Researcher: The target is a glycoside hydrolase family 95-like protein from Paenibacillus aceris.

Target sequence: MPGAWASGFIKGLRARGGFLVDLAWEKGRLSEATIQASRDGICTVRSSWPIVVVLNEEEIACSNMGQLTSFNVQHGNIYQIIAR

Starting binder: SRRRRRRSADEVELYLEAIIRGFLRMARRALRSGGRSRRELAAGFIEAVEEVLREEAADESEEELEEIKREYRRGLRSADIDERIDRLERELRQ

Modelled complex:
Amino acid sequence: MPGAWASGFIKGLRARGGFLVDLAWEKGRLSEATIQASRDGICTVRSSWPIVVVLNEEEIACSNMGQLTSFNVQHGNIYQIIAR
Amino acid sequence: SRRRRRRSADEVELYLEAIIRGFLRMARRALRSGGRSRRELAAGFIEAVEEVLREEAADESEEELEEIKREYRRGLRSADIDERIDRLERELRQ
Repeated sequence: MPGAWASGFIKGLRARGGFLVDLAWEKGRLSEATIQASRDGICTVRSSWPIVVVLNEEEIACSNMGQLTSFNVQHGNIYQIIAR
Repeated sequence: SRRRRRRSADEVELYLEAIIRGFLRMARRALRSGGRSRRELAAGFIEAVEEVLREEAADESEEELEEIKREYRRGLRSADIDERIDRLERELRQ
């Protein structure tokens, strides 16, 4: 059984723009991520599944265009991305 | 005039699914070839992510794409991915 495709995670990824990301997947698709913003701005995530973005246990407003989801970020906040 | 997608100096696209797809691409390659060391798996992961970034970041200029690839190459080398690679290596020995 090739379990390598089933699930996984990466912690401490220094992503584009210096954002710190933990990333998890199941069955080859994004299941969860956390994004710690290192600056103010707009963060955009491409996902083939619908996602929601959560800050302080509340869904925040997002702008969607195709597979792109965009949301405002402020330095120091930690955002959770959850696939639906 | 018609502009391409609105971009501002403070907007950043993270390409998170490219990381996942790169891992899976590397894993599929390793399963077919077998016998890969941990270092070979880690290098293959980075290479596969760069391949996926080229495929998914079609809206970026070539200059931006090369910088994105360099950022993720560095980020992946510094991230805590050893347990991910160790897990894959064990599964390949099944």

Modeller: All structures and binding outcomes here are computed predictions, not measurements.

Researcher: Binder Ile20, in the first helix, touches target Leu23, Trp25, Gly28 and Leu30. What does Ile20Val do?

Modeller: Predicted binding is about the same, so the starting design remains the reference for comparison. Valine keeps target Trp25 and Leu30, trading Leu23 and Gly28 for Arg29. A smaller branched hydrophobe seems sufficient here.

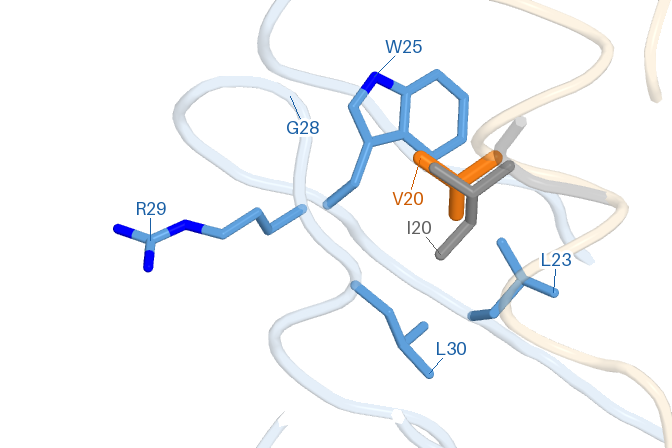
Ile20Val near target Leu23, Trp25 and Leu30, with the old side chain gray, the new one orange and target residues blue. Dashes in these pictures mark polar contacts in a single prediction; only those that persist from model to model count as bonds in the text.

Researcher: Binder Glu17 contacts target Ser47 and hydrogen-bonds to Ser48, while binder Glu56 grazes target Arg46. What about Glu17Lys with Glu56Val?

Modeller: This mutant is predicted to bind far worse, and has no reliable pose. Lysine cannot accept hydrogen bonds as glutamate does, which may matter beside the serines, but the two substitutions cannot be separated.

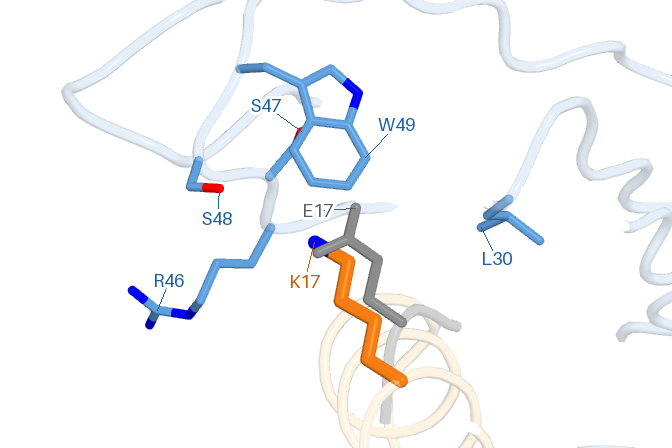
Glu17Lys near target Arg46, Ser47 and Ser48.

Researcher: Binder Asp10 rests against target Gly41 and makes a backbone hydrogen bond with target Ile42. How does Asp10Gly fare?

Modeller: It leaves predicted binding essentially unchanged and is not kept. The Gly41 contact goes but the backbone bond survives, suggesting that the side chain contributes little.

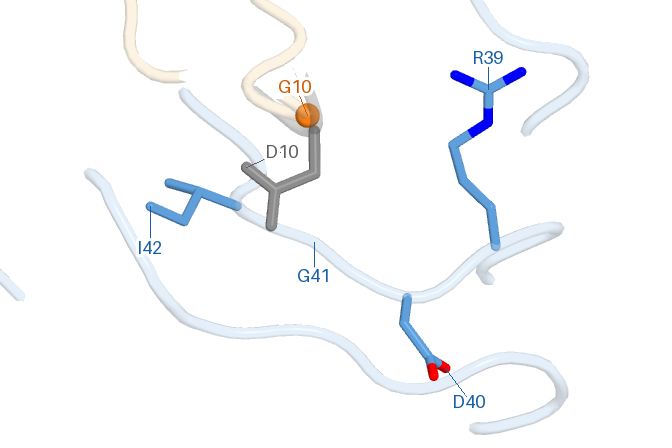
Asp10Gly beside target Gly41 and Ile42.

Researcher: Take Asp10Ser at that position, together with Ile68Glu. Binder Ile68, in the third helix, lies against target Arg16.

Modeller: The pair is predicted to destabilize the complex greatly. Serine keeps the backbone bond to target Ile42, and glutamate forms a salt bridge with Arg16, while binder Leu14 loses its contact with that arginine. The new charge pair may not repay the cost of stripping water from a carboxylate, though neither substitution is isolated here.

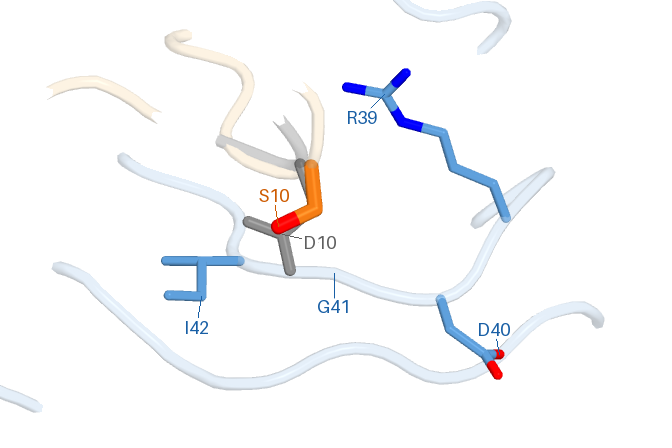
Asp10Ser beside target Gly41 and Ile42.

Researcher: And Ile68Asp alone, replacing the same contact with target Arg16?

Modeller: Predicted binding is much worse, with no dependable pose to inspect. Both mutants with an acid at binder position 68 fare badly, so I infer that nonpolar packing against the arginine suits this spot better than an opposite charge.

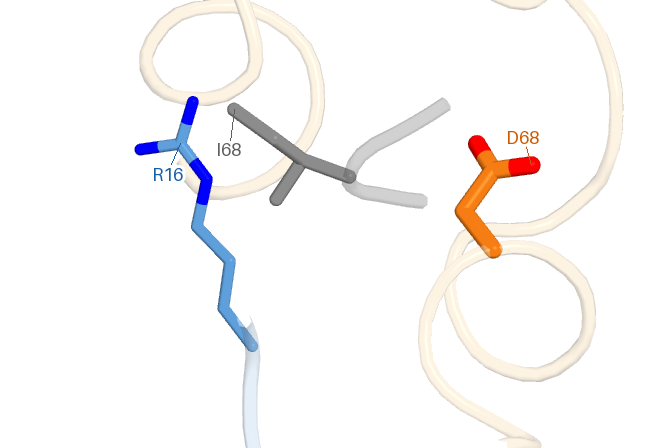
Ile68Asp, laid onto the reference pose, near target Arg16.

Researcher: Binder Asp59 sits in a loop without a lasting target contact. What happens with Asp59Glu?

Modeller: There is no appreciable change in predicted binding, and the reference stays. Glutamate also fails to settle against the target, so the extra length probably makes little difference.

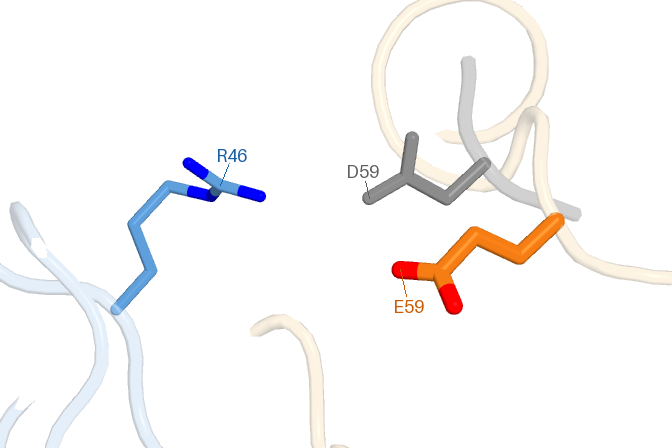
Asp59Glu shown with target Arg46.

Researcher: On the binder's strand, Glu13 touches target Thr44, forms a salt bridge with Arg46 and bonds through its backbone to Arg16. Binder Arg21 brushes target Ser48. What of Glu13Asp plus Arg21Thr?

Modeller: Together they are predicted to impair binding severely, and the pose is uncertain. The shorter aspartate might struggle to reach Arg46, or threonine might weaken the first helix; either could contribute.

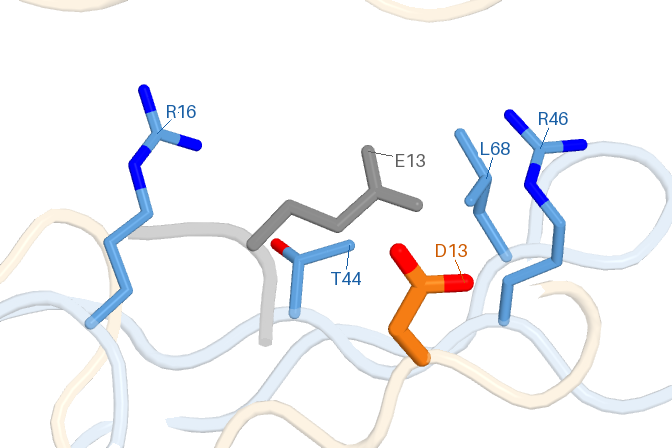
Glu13Asp, laid onto the reference pose, near target Arg16, Thr44 and Arg46.

Researcher: In the binder's fourth helix, Glu83 only skims target Phe9, and Leu88 has no persistent target contact. How do Glu83His and Leu88Ile do?

Modeller: They are predicted to improve binding, and this mutant becomes the reference. Histidine still only skims Phe9, but binder Ile88 and Leu92 now meet target Trp5. Covering that aromatic ring is a plausible benefit, although neither substitution can take the credit alone.

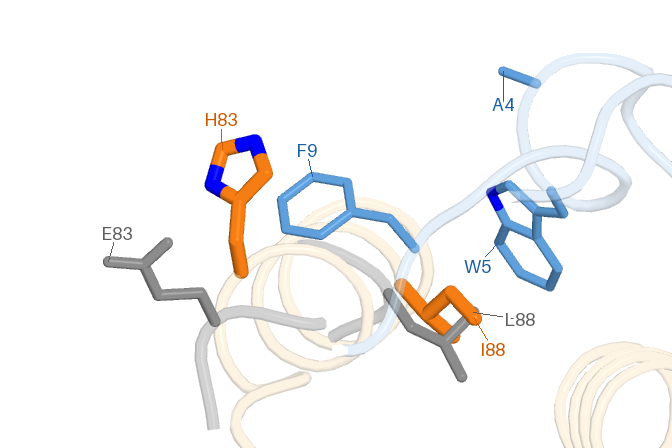
Leu88Ile and Glu83His with target Ala4, Trp5 and Phe9.

Researcher: Binder Tyr72, in the third helix, leans on target Ala15 and Arg16. What does Tyr72Asn give?

Modeller: The mutant is predicted to bind worse. Asparagine makes no sustained target contact, probably because it is too short and polar to replace the ring's packing.

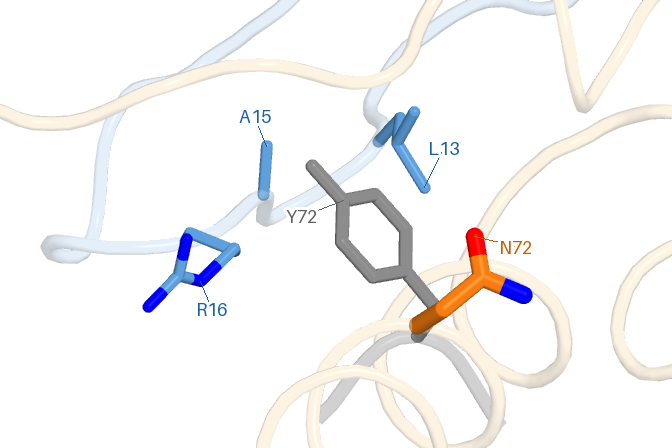
Tyr72Asn near target Leu13, Ala15 and Arg16.

Researcher: Leu14, on the binder's strand, nestles among target Phe19, Ile35 and Cys43, and pairs its backbone with Thr44. What about Leu14Tyr?

Modeller: A large loss of binding is predicted. Tyrosine keeps those contacts and adds target Ala15, Val21 and a backbone bond to Arg46, yet binder Glu13 and Ile68 lose contacts with target Arg16. The bulky ring may push its neighbours out of place, so more contacts need not mean a better fit.

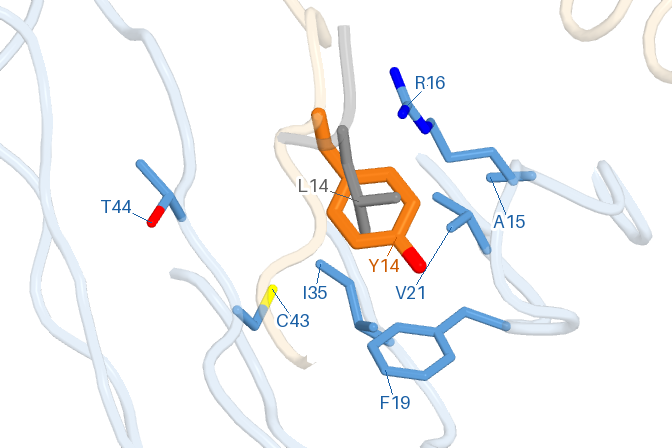
Leu14Tyr among target Ala15, Phe19, Val21, Ile35 and Cys43.

Researcher: Binder Ala27, in the first helix, touches target Trp5. And Ala27Val?

Modeller: That is predicted to destabilize the complex. Valine retains Trp5 and reaches target Met1, while binder Leu16 loses target Leu30. The contacts offer no clear explanation, though valine's weaker preference for helices could contribute.

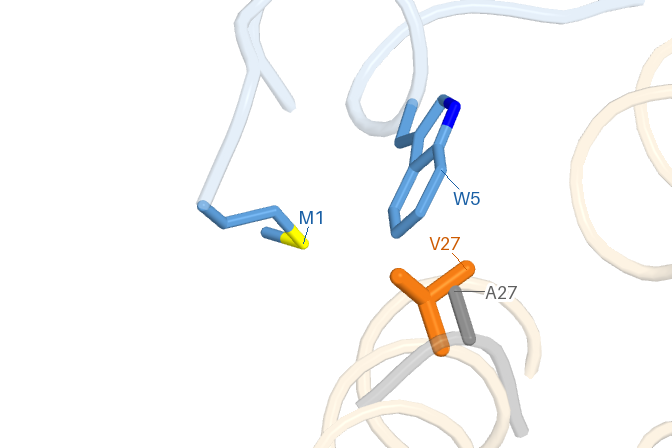
Ala27Val beside target Met1 and Trp5.

Researcher: Binder Arg84, in the fourth helix, hydrogen-bonds to the backbone of target Ser7 and contacts Gly8. How does Arg84Pro fare?

Modeller: It is predicted to stabilize the complex, and joins Glu83His and Leu88Ile in the reference. Proline sits against target Ile10 and Trp25, while binder Arg87 gains a hydrogen bond to the backbone of target Ala4. Proline often disrupts helices, but here its compact nonpolar ring appears to suit a hydrophobic patch.

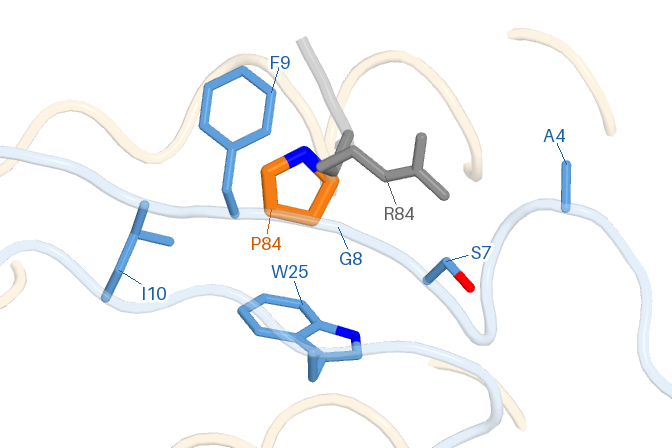
Arg84Pro with target Ser7, Gly8, Ile10 and Trp25.

Researcher: In this reference, binder Ile20 contacts target Leu23, Trp25 and Leu30. What does Ile20Val do now?

Modeller: Again predicted binding hardly moves, so isoleucine stays. Valine exchanges target Leu23 for Arg29 and holds Trp25 and Leu30, which may be the more important partners.

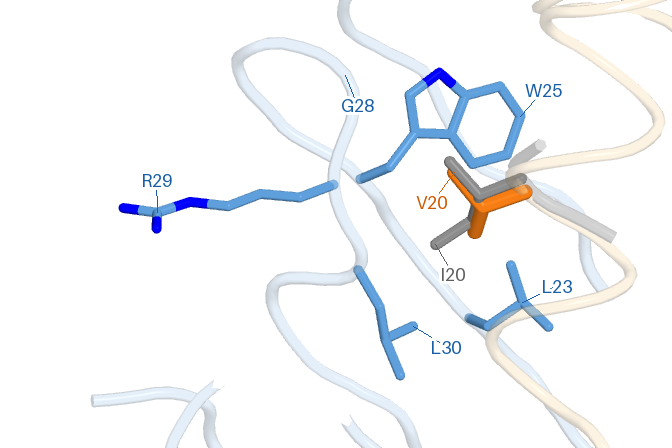
Ile20Val among target Leu23, Trp25, Arg29 and Leu30.

Researcher: Its binder neighbour Ile19 touches target Leu23. And Ile19Val?

Modeller: The mutant is predicted to bind about as well, and is not carried forward. Valine still reaches Leu23, so the missing carbon seems dispensable.

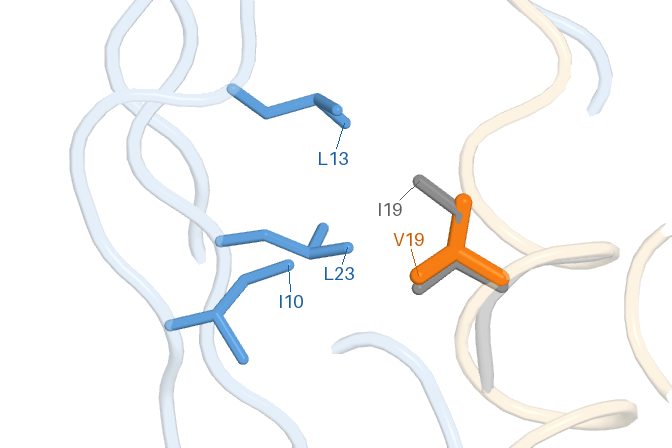
Ile19Val near target Ile10, Leu13 and Leu23.

Researcher: In the binder's third helix, Glu71 lies along target Arg16 in a salt bridge, and Ser78 lightly touches target Gly12. What about Glu71Ser with Ser78Pro?

Modeller: These are predicted to impair binding greatly. Serine bonds to the backbone of target Ala15 and Arg16 but loses the salt bridge, and proline has no stable target contact. Binder Asp80 also loses its backbone bond to target Lys11. The missing charge, a distorted helix or both could be responsible.

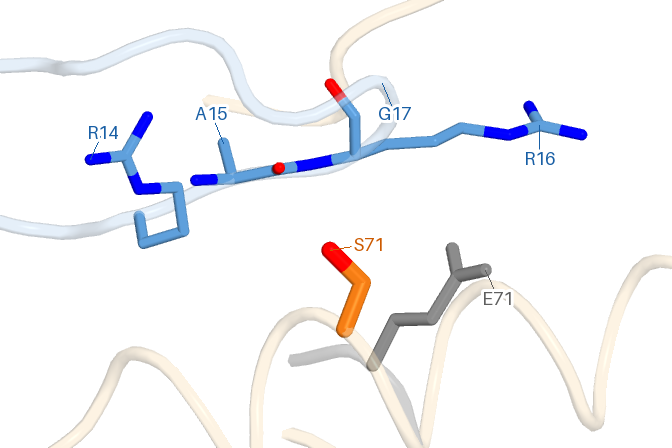
Glu71Ser beside target Ala15 and Arg16.

Researcher: Consider Leu14Met with Ile81Lys. Binder Leu14 contacts target Phe19, Ile35 and Cys43, and Ile81, in a binder loop, rests on target Ile10.

Modeller: This combination is predicted to bind much worse. Methionine keeps leucine's partners and adds target Ala15 and Val45, whereas lysine loses Ile10. Binder Glu64 also loses its salt bridge to target Arg16. Lost hydrophobic packing or a poorer fit of the longer methionine might explain it, but their effects are not separated.

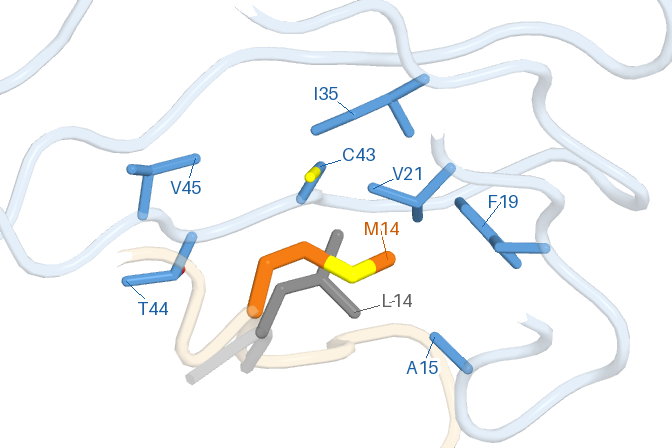
Leu14Met among target Ala15, Phe19, Ile35, Cys43 and Val45.

Researcher: Val12, on the binder's strand, touches target Arg16, Gly17 and Phe19, with backbone bonds to Ile42 and Thr44. What does Val12Ala do?

Modeller: It is predicted to destabilize the complex markedly. Alanine keeps only Phe19 and the Thr44 bond, and binder Glu11 and Glu13 lose contacts with that threonine. Valine's bulk and preference for strands probably hold this segment in place.

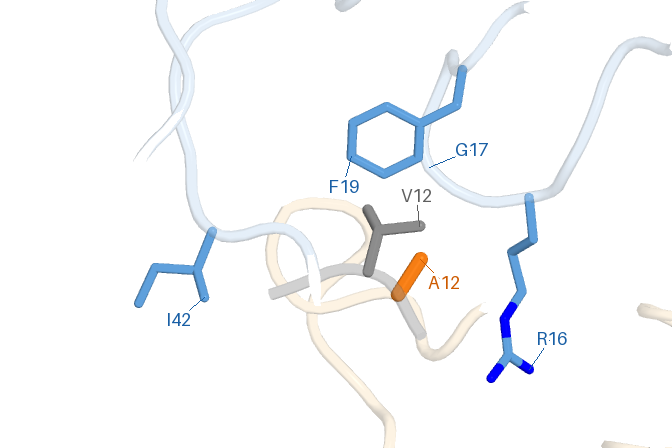
Val12Ala with target Arg16, Gly17, Phe19 and Ile42.

Researcher: Which design comes out best overall?

Modeller: The one carrying Glu83His, Arg84Pro and Leu88Ile, which is predicted to bind far better than the start.

Final binder: SRRRRRRSADEVELYLEAIIRGFLRMARRALRSGGRSRRELAAGFIEAVEEVLREEAADESEEELEEIKREYRRGLRSADIDHPIDRIERELRQ

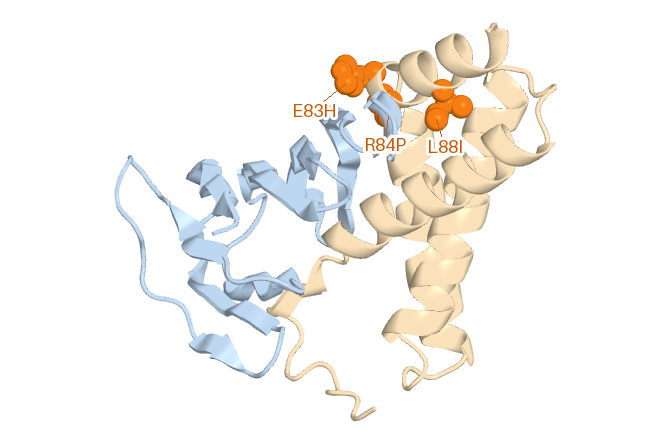
The final complex, with the target pale blue, the binder pale orange and side chains that differ from the start as orange spheres.

Researcher: What does this target want from a binder?

Modeller: The predictions favor a binder strand paired with the backbone of target Ile42 and Thr44. Valine at binder position 12 and leucine at 14 suit the surface around target Phe19, whereas alanine at 12 seems too small and tyrosine at 14 too large.

Around target Arg16, they favor nonpolar packing from binder Ile68 and an aromatic ring at 72, with Glu64 and Glu71 supplying the salt bridges. They also favor compact hydrophobes in the fourth helix: binder Pro84 against target Ile10 and Trp25, and binder Ile88, introduced alongside His83, against target Trp5.

Binder Glu13, Glu17, Glu71 and Ile81 look worth keeping, though that evidence comes from double mutants. Binder positions 19 and 20 each accept isoleucine or valine, and position 10 seems to need only its backbone. The predictions argue against an acid at 68, valine at 27, and assuming that an added contact or salt bridge will help.